# Nanobody recognition of a CXXX repeat peptide modification system protein

The target was a bacterial CXXX repeat peptide modification system protein, or possibly one domain of it.

Target sequence: MHSEKVGMVTQEEKNRVMSLHERILGLEELLVSYGRQANIQEEKDELYERLVTDIGATKLKLQNWWDDMYCKYHWKSLEGCNWHIDFQTNEIFLDKNTP

Starting nanobody, numbered sequentially along the chain: QVQLQESGGGLVQAGGSLRLSCAASGSDGRFYGMGWYRQAPGKEREFVAGIILGVITDYADSVKGRFTISRDNAKNTVYLQMNSLKPEDTAVYYCAVENLLSPPAGGDYEGGYNYWGQGTQVTVSS

Computed backbone of the complex, before any changes:
């Protein structure tokens, strides 16, 4: 579909969101591995809940990063569109969310 | 840019089965959540099934026990196995994903599905 460059972030800002995303991927790997190895449903309560809680907290920080960057830079926004970030160039694009 | 490709829809007799697939491309990362919605003519689009992080599933009451959602994280593909199909399951089925690296433009990102497929028709004849 179509993407339009609407801005950039600093290297430090990109590194932060990249780190948060990598943490979610790492926690997801642990959660999937835990589910395959744990045959006892009763054990899920403590370790599983810690993983789910950490995932949730990390997701919120990542959501807040987007809100913070928008508040700082005021990139072009448009109803029905999404932003995305290019980790190689630190560029922010506006994508049409067309079916 | 995220692109969703649904497949597997079609015409089937009541009691039959279909398996829907949705391949997601155009992202370097995994999606936080993936799911299926459906919309029958003259009705509002409704939630069918969702999966978060490959392990946490949820289903609409009307499909529990008949439909199973699963996800292949390596392929960024979500599946919906539909068994014991009924005429009321007839609808256009839409794939949806939540990509944390591509939120809706406009601020106040509160989560939820932010990319949608074009849909695949499922028709269940009596």
């Amino acid at each position: 579909m179509h993407s339009e460059k609407v801005g950039m972030v600093t290297q430090e800002e990109k590194n932060r969101v990249m780190s948060l995303h990598e943490r979610i991927l790492g926690l997801e790997e642990l959660l999937v591995s835990y589910g395959r190895q744990a045959n006892i449903q009763e054990e899920k309560d403590e370790l599983y809940e810690r993983l789910v809680t950490d995932i949730g907290a990390t997701k919120l920080k990542l959501q807040n990063w987007w809100d913070d960057m928008y508040c700082k830079y005021h990139w072009k926004s448009l109803e029905g569109c999404n932003w995305h970030i290019d980790f190689q160039t630190n560029e922010i694009f506006l994508d049409k969310n067309t079916p | 840019q995220v692109q969703l490709q649904e497949s597997g829809g079609g015409l089937v007799q009541a009691g039959g089965s279909l398996r829907l697939s949705c391949a997601a491309s155009g992202s370097d990362g995994r999606f936080y959540g993936m799911g299926w919605y459906r919309q029958a003519p003259g009705k509002e689009r409704e939630f069918v099934a969702g999966i978060i992080l490959g392990v946490i599933t949820d289903y609409a009451d009307s499909v529990k026990g008949r439909f199973t959602i699963s996800r292949d994280n390596a392929k960024n593909t979500v599946y919906l196995q539909m068994n014991s199909l009924k005429p009321e399951d007839t609808a256009v089925y839409y794939c949806a994903v939540e990509n944390l690296l591509s939120p809706p433009a406009g601020g106040d990102y509160e989560g939820g599905y932010n990319y949608w497929g074009q849909g695949t028709q499922v028709t269940v004849s009596s």

All structures and binding changes described here were predicted by computation, and none was measured.

## Leu53Phe, Val55Leu, Leu101Ile and Tyr109Lys

Together, these replacements were predicted to be detrimental to binding relative to the starting design. In CDR2, Phe53 exchanged target Glu28 for Leu31, and Leu55 lost target Val32. In CDR3, Ile101 still lay against target His21 and Phe87, but Lys109 gave up the backbone hydrogen bonds to target Gln63 and Asp67. The cost could not be assigned to any one replacement.

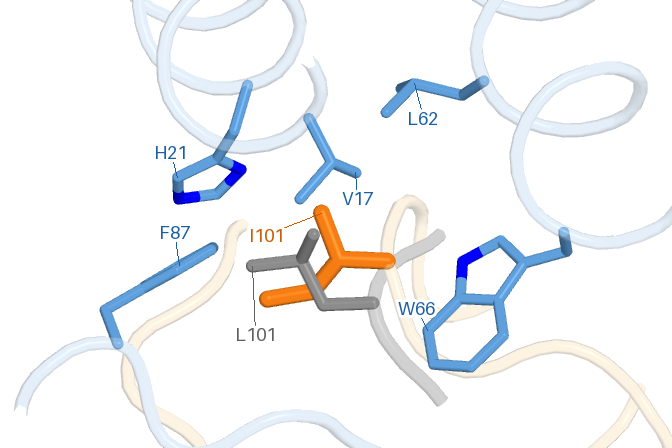
Leu101Ile near target His21, Trp66 and Phe87, with the old side chain gray, the new one orange and target residues blue. The close-ups each come from a single predicted structure, whose polar contacts are dashed; some don't hold up in repeat predictions, and the text doesn't count them.

## Pro104Leu

With Pro104Leu, binding was expected to be comparable. Both side chains only grazed the target around Cys81, Asn82 and Trp83, so the extra hydrocarbon in CDR3 apparently found little to cover. The starting sequence remained the working design.

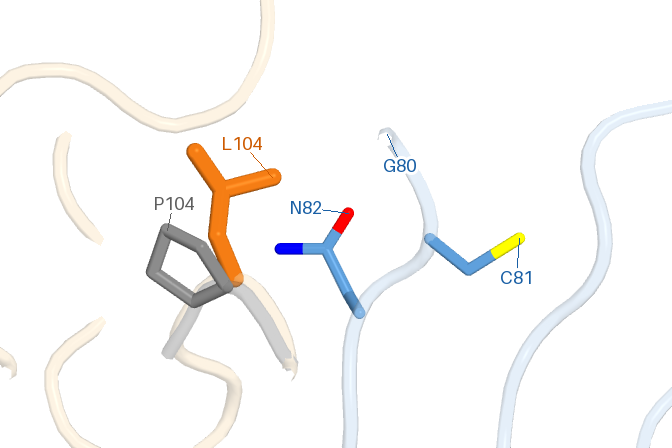
Pro104Leu beside target Gly80, Cys81 and Asn82.

## Val55Ile, Leu101Asn, Ser102Leu and Pro103Met

Much weaker binding was computed for this mutant, which was set aside. Polar Asn101 lost the leucine's packing against target His21 and Phe87, Leu102 lacked the serine's hydrogen bond to the target Trp83 backbone, and Ile55 lost target Val32. Met103 kept the backbone pairing with target Trp83 and reached Gln63. The losses at 101 and 102 were plausible causes, though neither was isolated here.

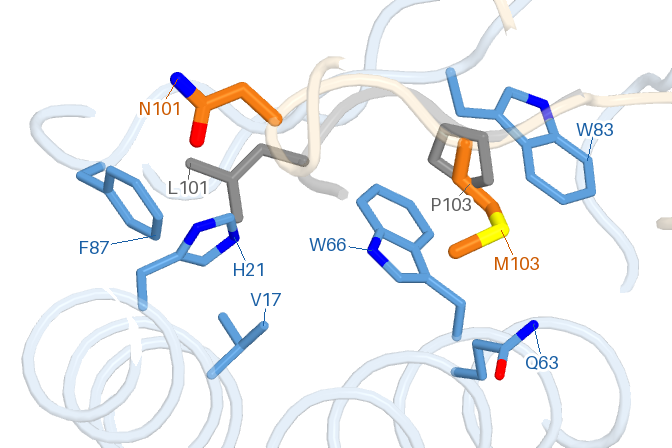
Pro103Met and Leu101Asn among target His21, Gln63, Trp66, Trp83 and Phe87.

## Tyr32Phe and Pro104Phe

This pair was judged likely to impair binding and was not kept. The nanobody shifted on the target: Phe32 in CDR1 left target Ile55 and Lys59 for Glu28, while Phe104 settled against Lys59 and Leu62. The salt bridge from binder Arg30 to target Glu28 disappeared, along with some CDR2 packing. The new aromatic contacts seemed not to repay the rearrangement.

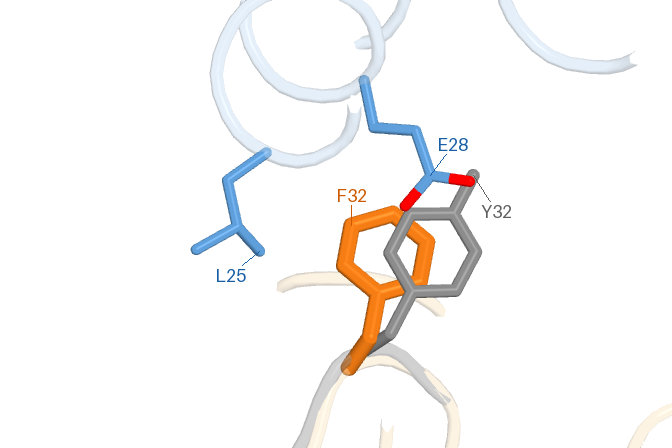
Tyr32Phe near target Leu25 and Glu28, with the old binder laid onto the new pose.

## Tyr32Trp, Leu101Ile, Gly107Leu and Asp108Lys

When these replacements were made, predicted binding was poorer, and the working design stood. The pose moved again. Trp32 covered target Ile24, Lys59 and Leu62, while binder Leu100 lost its hold on Lys59, Leu62 and Trp66, suggesting competition for the same surface. Ile101 left target His21 and Phe87, and Leu107 made only a glancing contact. Lys108 removed a like-charge pairing with target Asp67, but also the backbone hydrogen bond to it.

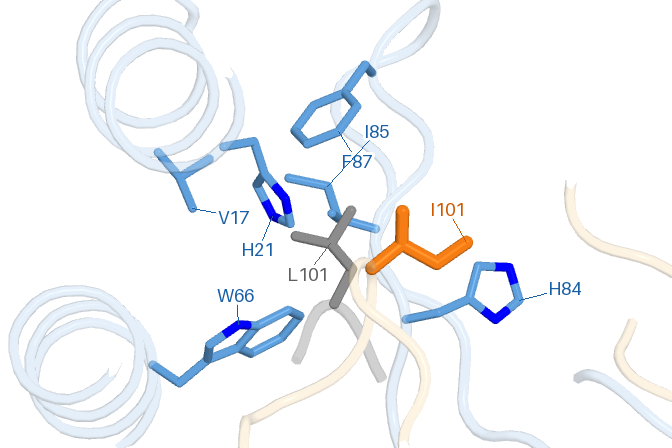
Leu101Ile near target His21, His84, Ile85 and Phe87.

## Pro103Val

Tighter binding was computed for Pro103Val. The proline had rested on target Trp66 and paired with the backbone of Trp83. Valine kept both interactions and also packed against Trp83, a sensible fit for a nonpolar side chain beside tryptophans. Release from the proline ring may also have let CDR3 settle differently, as binder Leu100 reached target His21, although Leu100 and Ser102 each lost a hydrogen bond. This mutant became the working design.

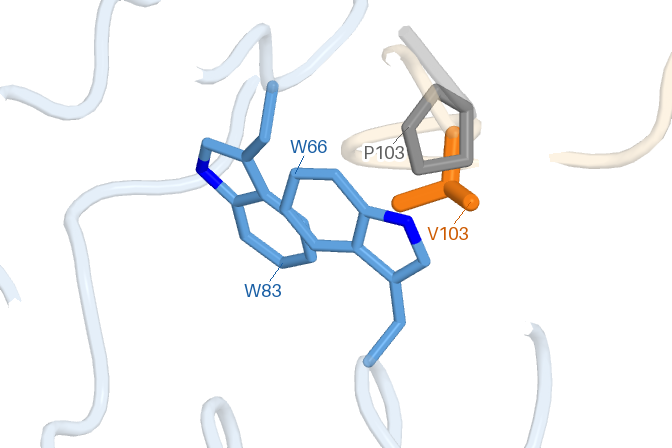
Pro103Val beside target Trp66 and Trp83.

## Leu53Val

Relative to the working design, Leu53Val was predicted to be neutral. The shorter side chain touched the same target residues, Glu28, Leu31 and Ile55, so a compact aliphatic group appeared sufficient. Binder Arg30 lost its salt bridge to target Glu28 without evident cost. Leucine was retained.

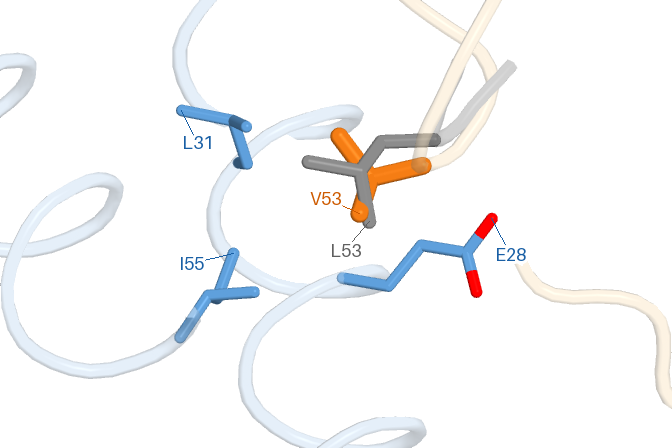
Leu53Val against target Glu28, Leu31 and Ile55.

## Ile56Leu and Tyr109Lys

With this pair in place, modelled binding was about the same, and neither replacement was adopted. Ile56 in CDR2 had only brushed target Tyr48, and Leu56 made no lasting contact. Tyr109, which by then lay against target Asn82 and Asn97 and hydrogen-bonded to Cys81 and Asn82, gave way to a lysine that engaged nothing steadily. The tyrosine's contacts therefore seemed dispensable.

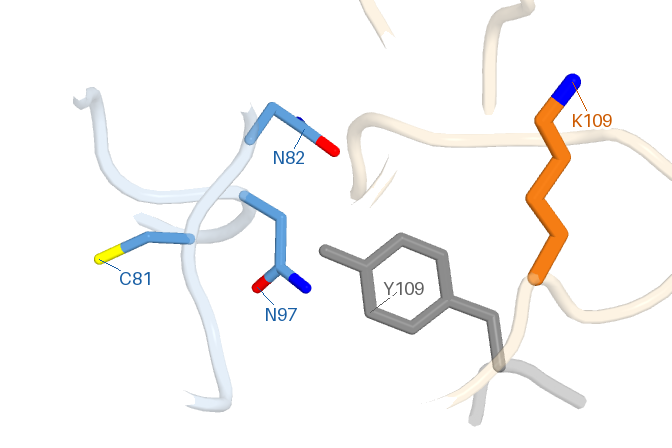
Tyr109Lys near target Cys81, Asn82 and Asn97.

## Leu101Phe

The calculation gave weaker binding for Leu101Phe, so leucine stayed. Phenylalanine preserved the backbone hydrogen bonds to target His84 and Ile85 and still met His21 and Phe87, but it no longer packed against Ile85. Since both side chains are hydrophobic, the result suggested a site that selected for shape, accepting leucine more readily than a broad, rigid ring.

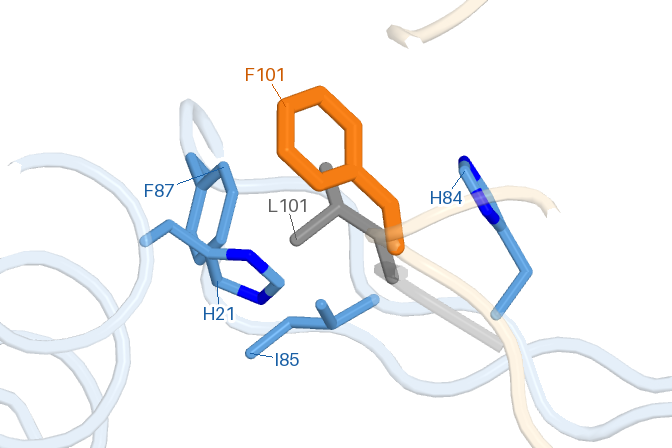
Leu101Phe among target His21, His84, Ile85 and Phe87.

## Ala105Pro and Asn114Asp

These CDR3 replacements were likely to be neutral for binding and were not carried forward. Pro105, which has no amide hydrogen, lost the alanine's backbone hydrogen bonds to target Leu78 and Cys81 and lay against Ser77 and Trp83. Asp114 kept the backbone hydrogen bond to target Asn82. New contacts elsewhere, including binder Val2 with target Asp95, may have offset the losses.

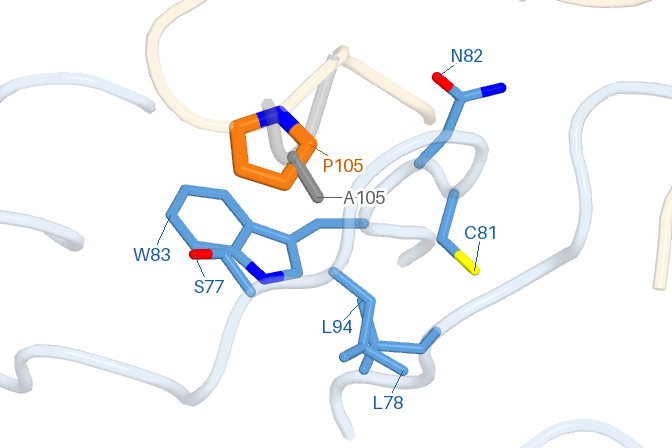
Ala105Pro near target Ser77, Leu78, Cys81 and Trp83.

## Arg30Tyr

If Arg30 in CDR1 became tyrosine, binding was predicted to be comparable. The arginine had packed on target Leu25 and formed salt bridges with Glu28 and Glu29, whereas the tyrosine found no stable partner. The contacts did not explain why this loss was tolerated, though exposed salt bridges often contribute little. The working design kept arginine.

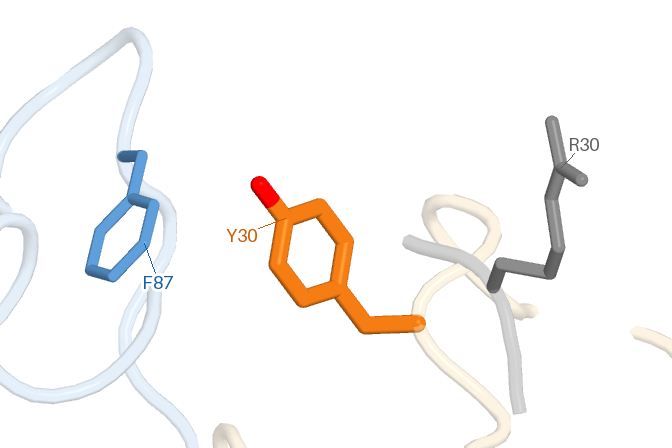
Arg30Tyr with target Phe87 shown and the old binder laid onto the new pose.

## Gly54Arg and Val103Arg

Tighter binding was calculated for this pair. In CDR2, Arg54 packed against target Glu28 and Val32 and formed salt bridges with Glu28 and Glu29, where glycine had scarcely made contact. In CDR3, Arg103 kept the valine's interactions with target Trp66 and Trp83 and added a salt bridge to Asp67. Arginine suited both sites chemically, offering a hydrocarbon stem for packing and a positive tip for nearby carboxylates. The separate contributions were unresolved, and both entered the working design.

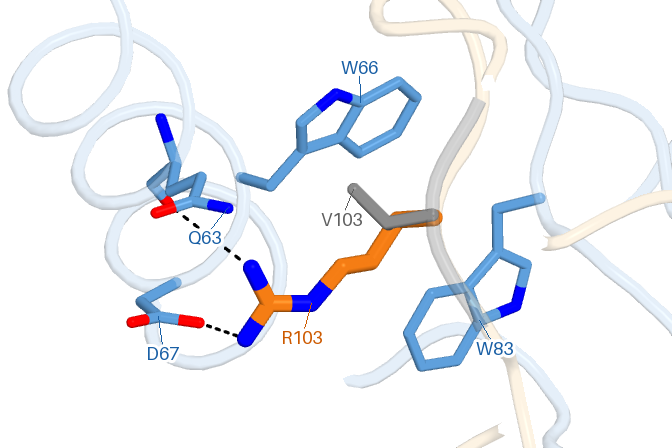
Val103Arg among target Gln63, Trp66, Asp67 and Trp83.

## Leu53Pro and Gly106Ser

Against the working design, this mutant was predicted to be detrimental, and it was dropped. Pro53 lost the leucine's packing on target Glu28 and Ile55. Its neighbours suffered too, with Arg54 leaving target Glu28 and Val55 leaving Leu31. Ser106, like the glycine, only skimmed the target loop around Leu78 and Glu79, so disturbance of CDR2 seemed the likelier cause.

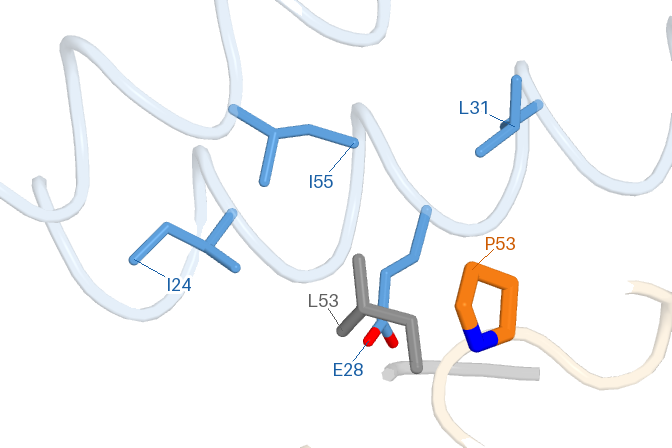
Leu53Pro near target Ile24, Glu28, Leu31 and Ile55.

## Glu98Asp, Asn99Arg, Asn114Val and Tyr115Phe

With these CDR3 replacements, binding was expected to be far poorer, and none was kept. Asp98 preserved the salt bridge to target Lys59, and Arg99 gained one to Asp95. However, Val114 lost the backbone hydrogen bond to target Asn82, and Phe115, lacking a hydroxyl, lost its hydrogen bond and packing with Asp95. Binder Gln1 also detached from target Asp95 and Lys96. The new charge pair apparently could not replace this polar network.

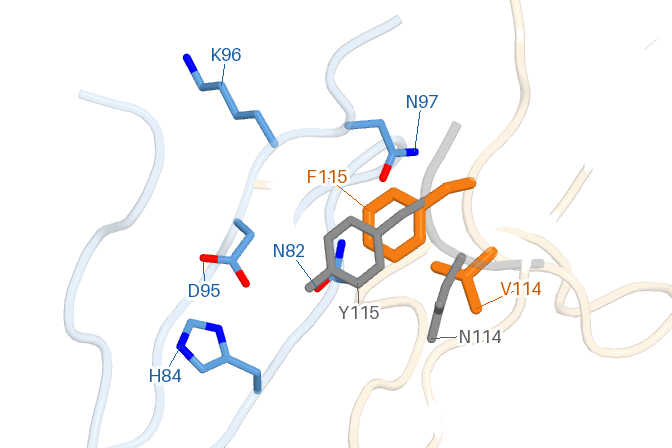
Tyr115Phe and Asn114Val near target Asn82, Asp95 and Asn97.

## Arg54Gly, Arg103Leu, Ala105Ser and Gly106Arg

Essentially unaltered binding was computed for this mutant, leaving the working design in place. The salt bridges from 54 and 103 vanished, although Leu103 still packed on target Trp66 and Trp83. Meanwhile, Ser105 hydrogen-bonded to the backbone of target Leu78 and Cys81, and Arg106 lay along Ser77, Leu78 and Glu79, hydrogen-bonding to Ser77. Gains at this target loop may have balanced the lost charge pairs.

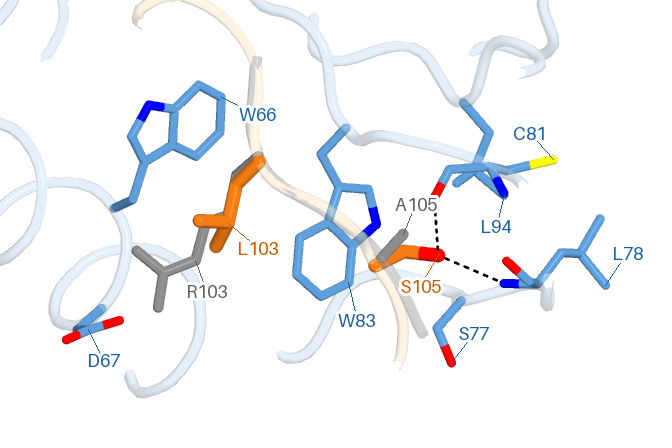
Ala105Ser and Arg103Leu near target Trp66, Asp67, Ser77, Leu78, Cys81 and Trp83.

## Tyr32Phe, Leu101Lys, Tyr109Trp and Tyr115Ile

This combination was predicted to be strongly detrimental and was discarded. Phe32 kept the tyrosine's contacts, and Trp109 gained one with target Gln63. Lys101, however, brought a charge beside target Phe87 and lost both the packing on Ile85 and the backbone hydrogen bond to His84. Ile115 lost target Asp95 and barely reached Asn82 and Asn97. The replacements at 101 and 115 were thus the main suspects.

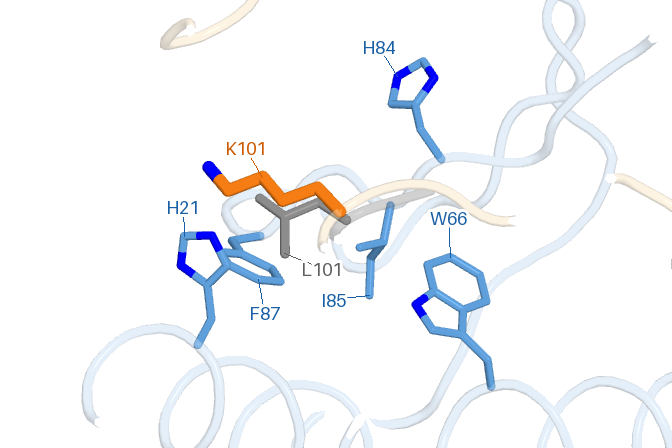
Leu101Lys among target His21, Trp66, His84, Ile85 and Phe87.

## Leu53His

With histidine at 53, modelled binding was poorer, and leucine was again retained. His53 touched target Glu28 and Leu31 but not Ile55. As in the Pro53 mutant, binder Arg54 lost target Glu28 and Val55 lost Leu31. A polar ring appeared ill suited to this largely aliphatic patch and to supporting the rest of CDR2.

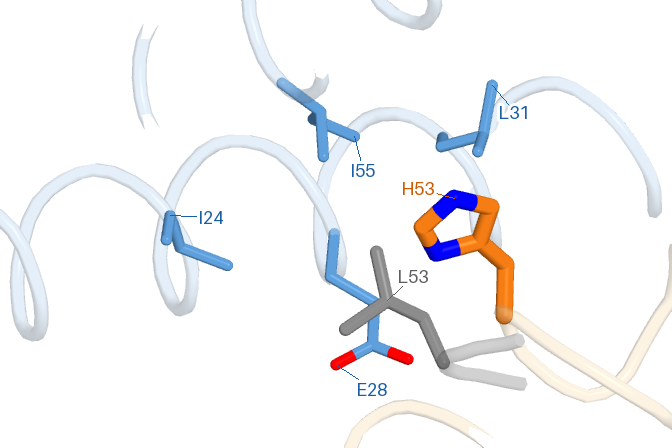
Leu53His near target Ile24, Glu28, Leu31 and Ile55.

## Leu101Asp and Ala105Asn

The prediction for this pair was much weaker binding, and it was not adopted. Asp101 kept its backbone pairing with target Ile85 and its contact with Phe87, but lost the packing on His21 and Ile85. Adjacent Leu100 lost target Leu62 and Trp66. Asn105 hydrogen-bonded to target Leu78 and Cys81 much as serine had, which pointed to the carboxylate in a hydrophobic site as the more probable liability.

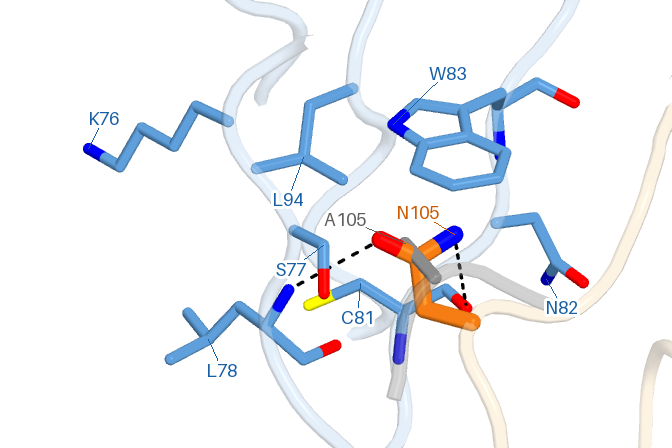
Ala105Asn near target Ser77, Leu78, Cys81 and Trp83.

## Arg30Tyr, Tyr32Phe, Leu53Val and Tyr109Ser

Relative to the working design, these replacements were predicted to be beneficial, and all were kept. Arg30 had by then touched only target Leu25. Tyr30 spread across target His21, Ile24, Leu25 and Glu28 and hydrogen-bonded to Glu28, while binder Asp28 gained a hydrogen bond to His21. Phe32 preserved its predecessor's packing, Val53 added target Leu31, and Ser109 remained unengaged. Arg30Tyr and Leu53Val had each appeared neutral alone in an earlier background, so the gain probably depended on context, perhaps including Arg54 now pairing with the target glutamates.

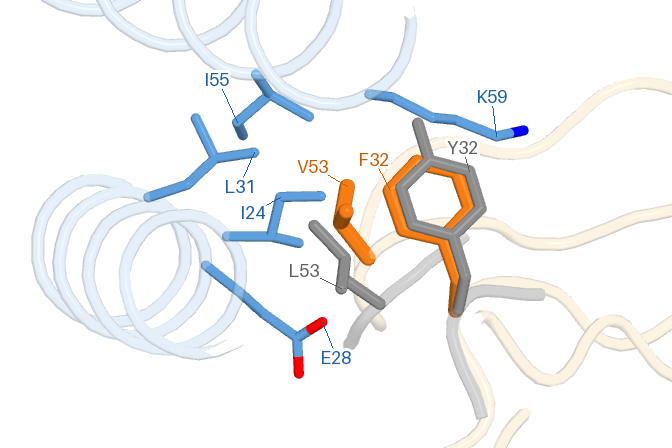
Leu53Val and Tyr32Phe against target Ile24, Glu28, Leu31, Ile55 and Lys59.

## The final design

The last mutant was the best overall, with a confidently modelled interface and far better predicted binding than the start. It carried Arg30Tyr, Tyr32Phe, Leu53Val, Gly54Arg, Pro103Arg (by way of valine) and Tyr109Ser.

Final sequence: QVQLQESGGGLVQAGGSLRLSCAASGSDGYFFGMGWYRQAPGKEREFVAGIIVRVITDYADSVKGRFTISRDNAKNTVYLQMNSLKPEDTAVYYCAVENLLSRPAGGDSEGGYNYWGQGTQVTVSS

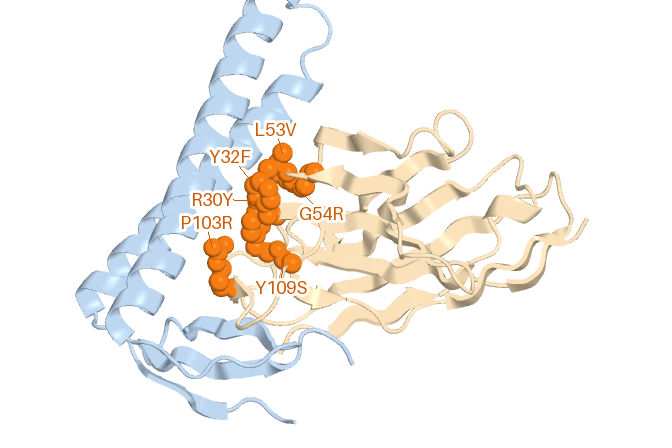
The final complex, with the target pale blue, the binder pale orange and side chains that differ from the start as orange spheres.

## What the predictions favored

Along the target's strands, the predictions favored a CDR3 that combined backbone pairing with close packing. Binder position 101 needed leucine against target His21, Ile85 and Phe87: every mutant that replaced it fared worse, although only phenylalanine was tested alone. Position 103 favored a side chain that packed on both target Trp66 and Trp83, as valine, leucine and arginine did, with arginine also reaching Asp67. Binder Leu100 and the Glu98 salt bridge to target Lys59 persisted, and Tyr115 appeared worth keeping for its hydrogen bond to target Asp95.

On the target's helices, the favored arrangement had aromatic rings at binder 30 and 32, leucine or valine at 53, valine at 55, and arginine at 54 facing target Glu28 and Glu29. The benefit of Tyr30 depended on its surroundings, and the arginines at 54 and 103 could be exchanged for contacts elsewhere. Binder position 109 seemed to need no particular contact.

The predictions argued against polar, charged or aromatic residues at 101, rings at 53, and combinations that removed Tyr115. Large aromatic replacements at 32 or 104 also warranted caution, since they appeared in mutants that shifted the pose and weakened predicted binding.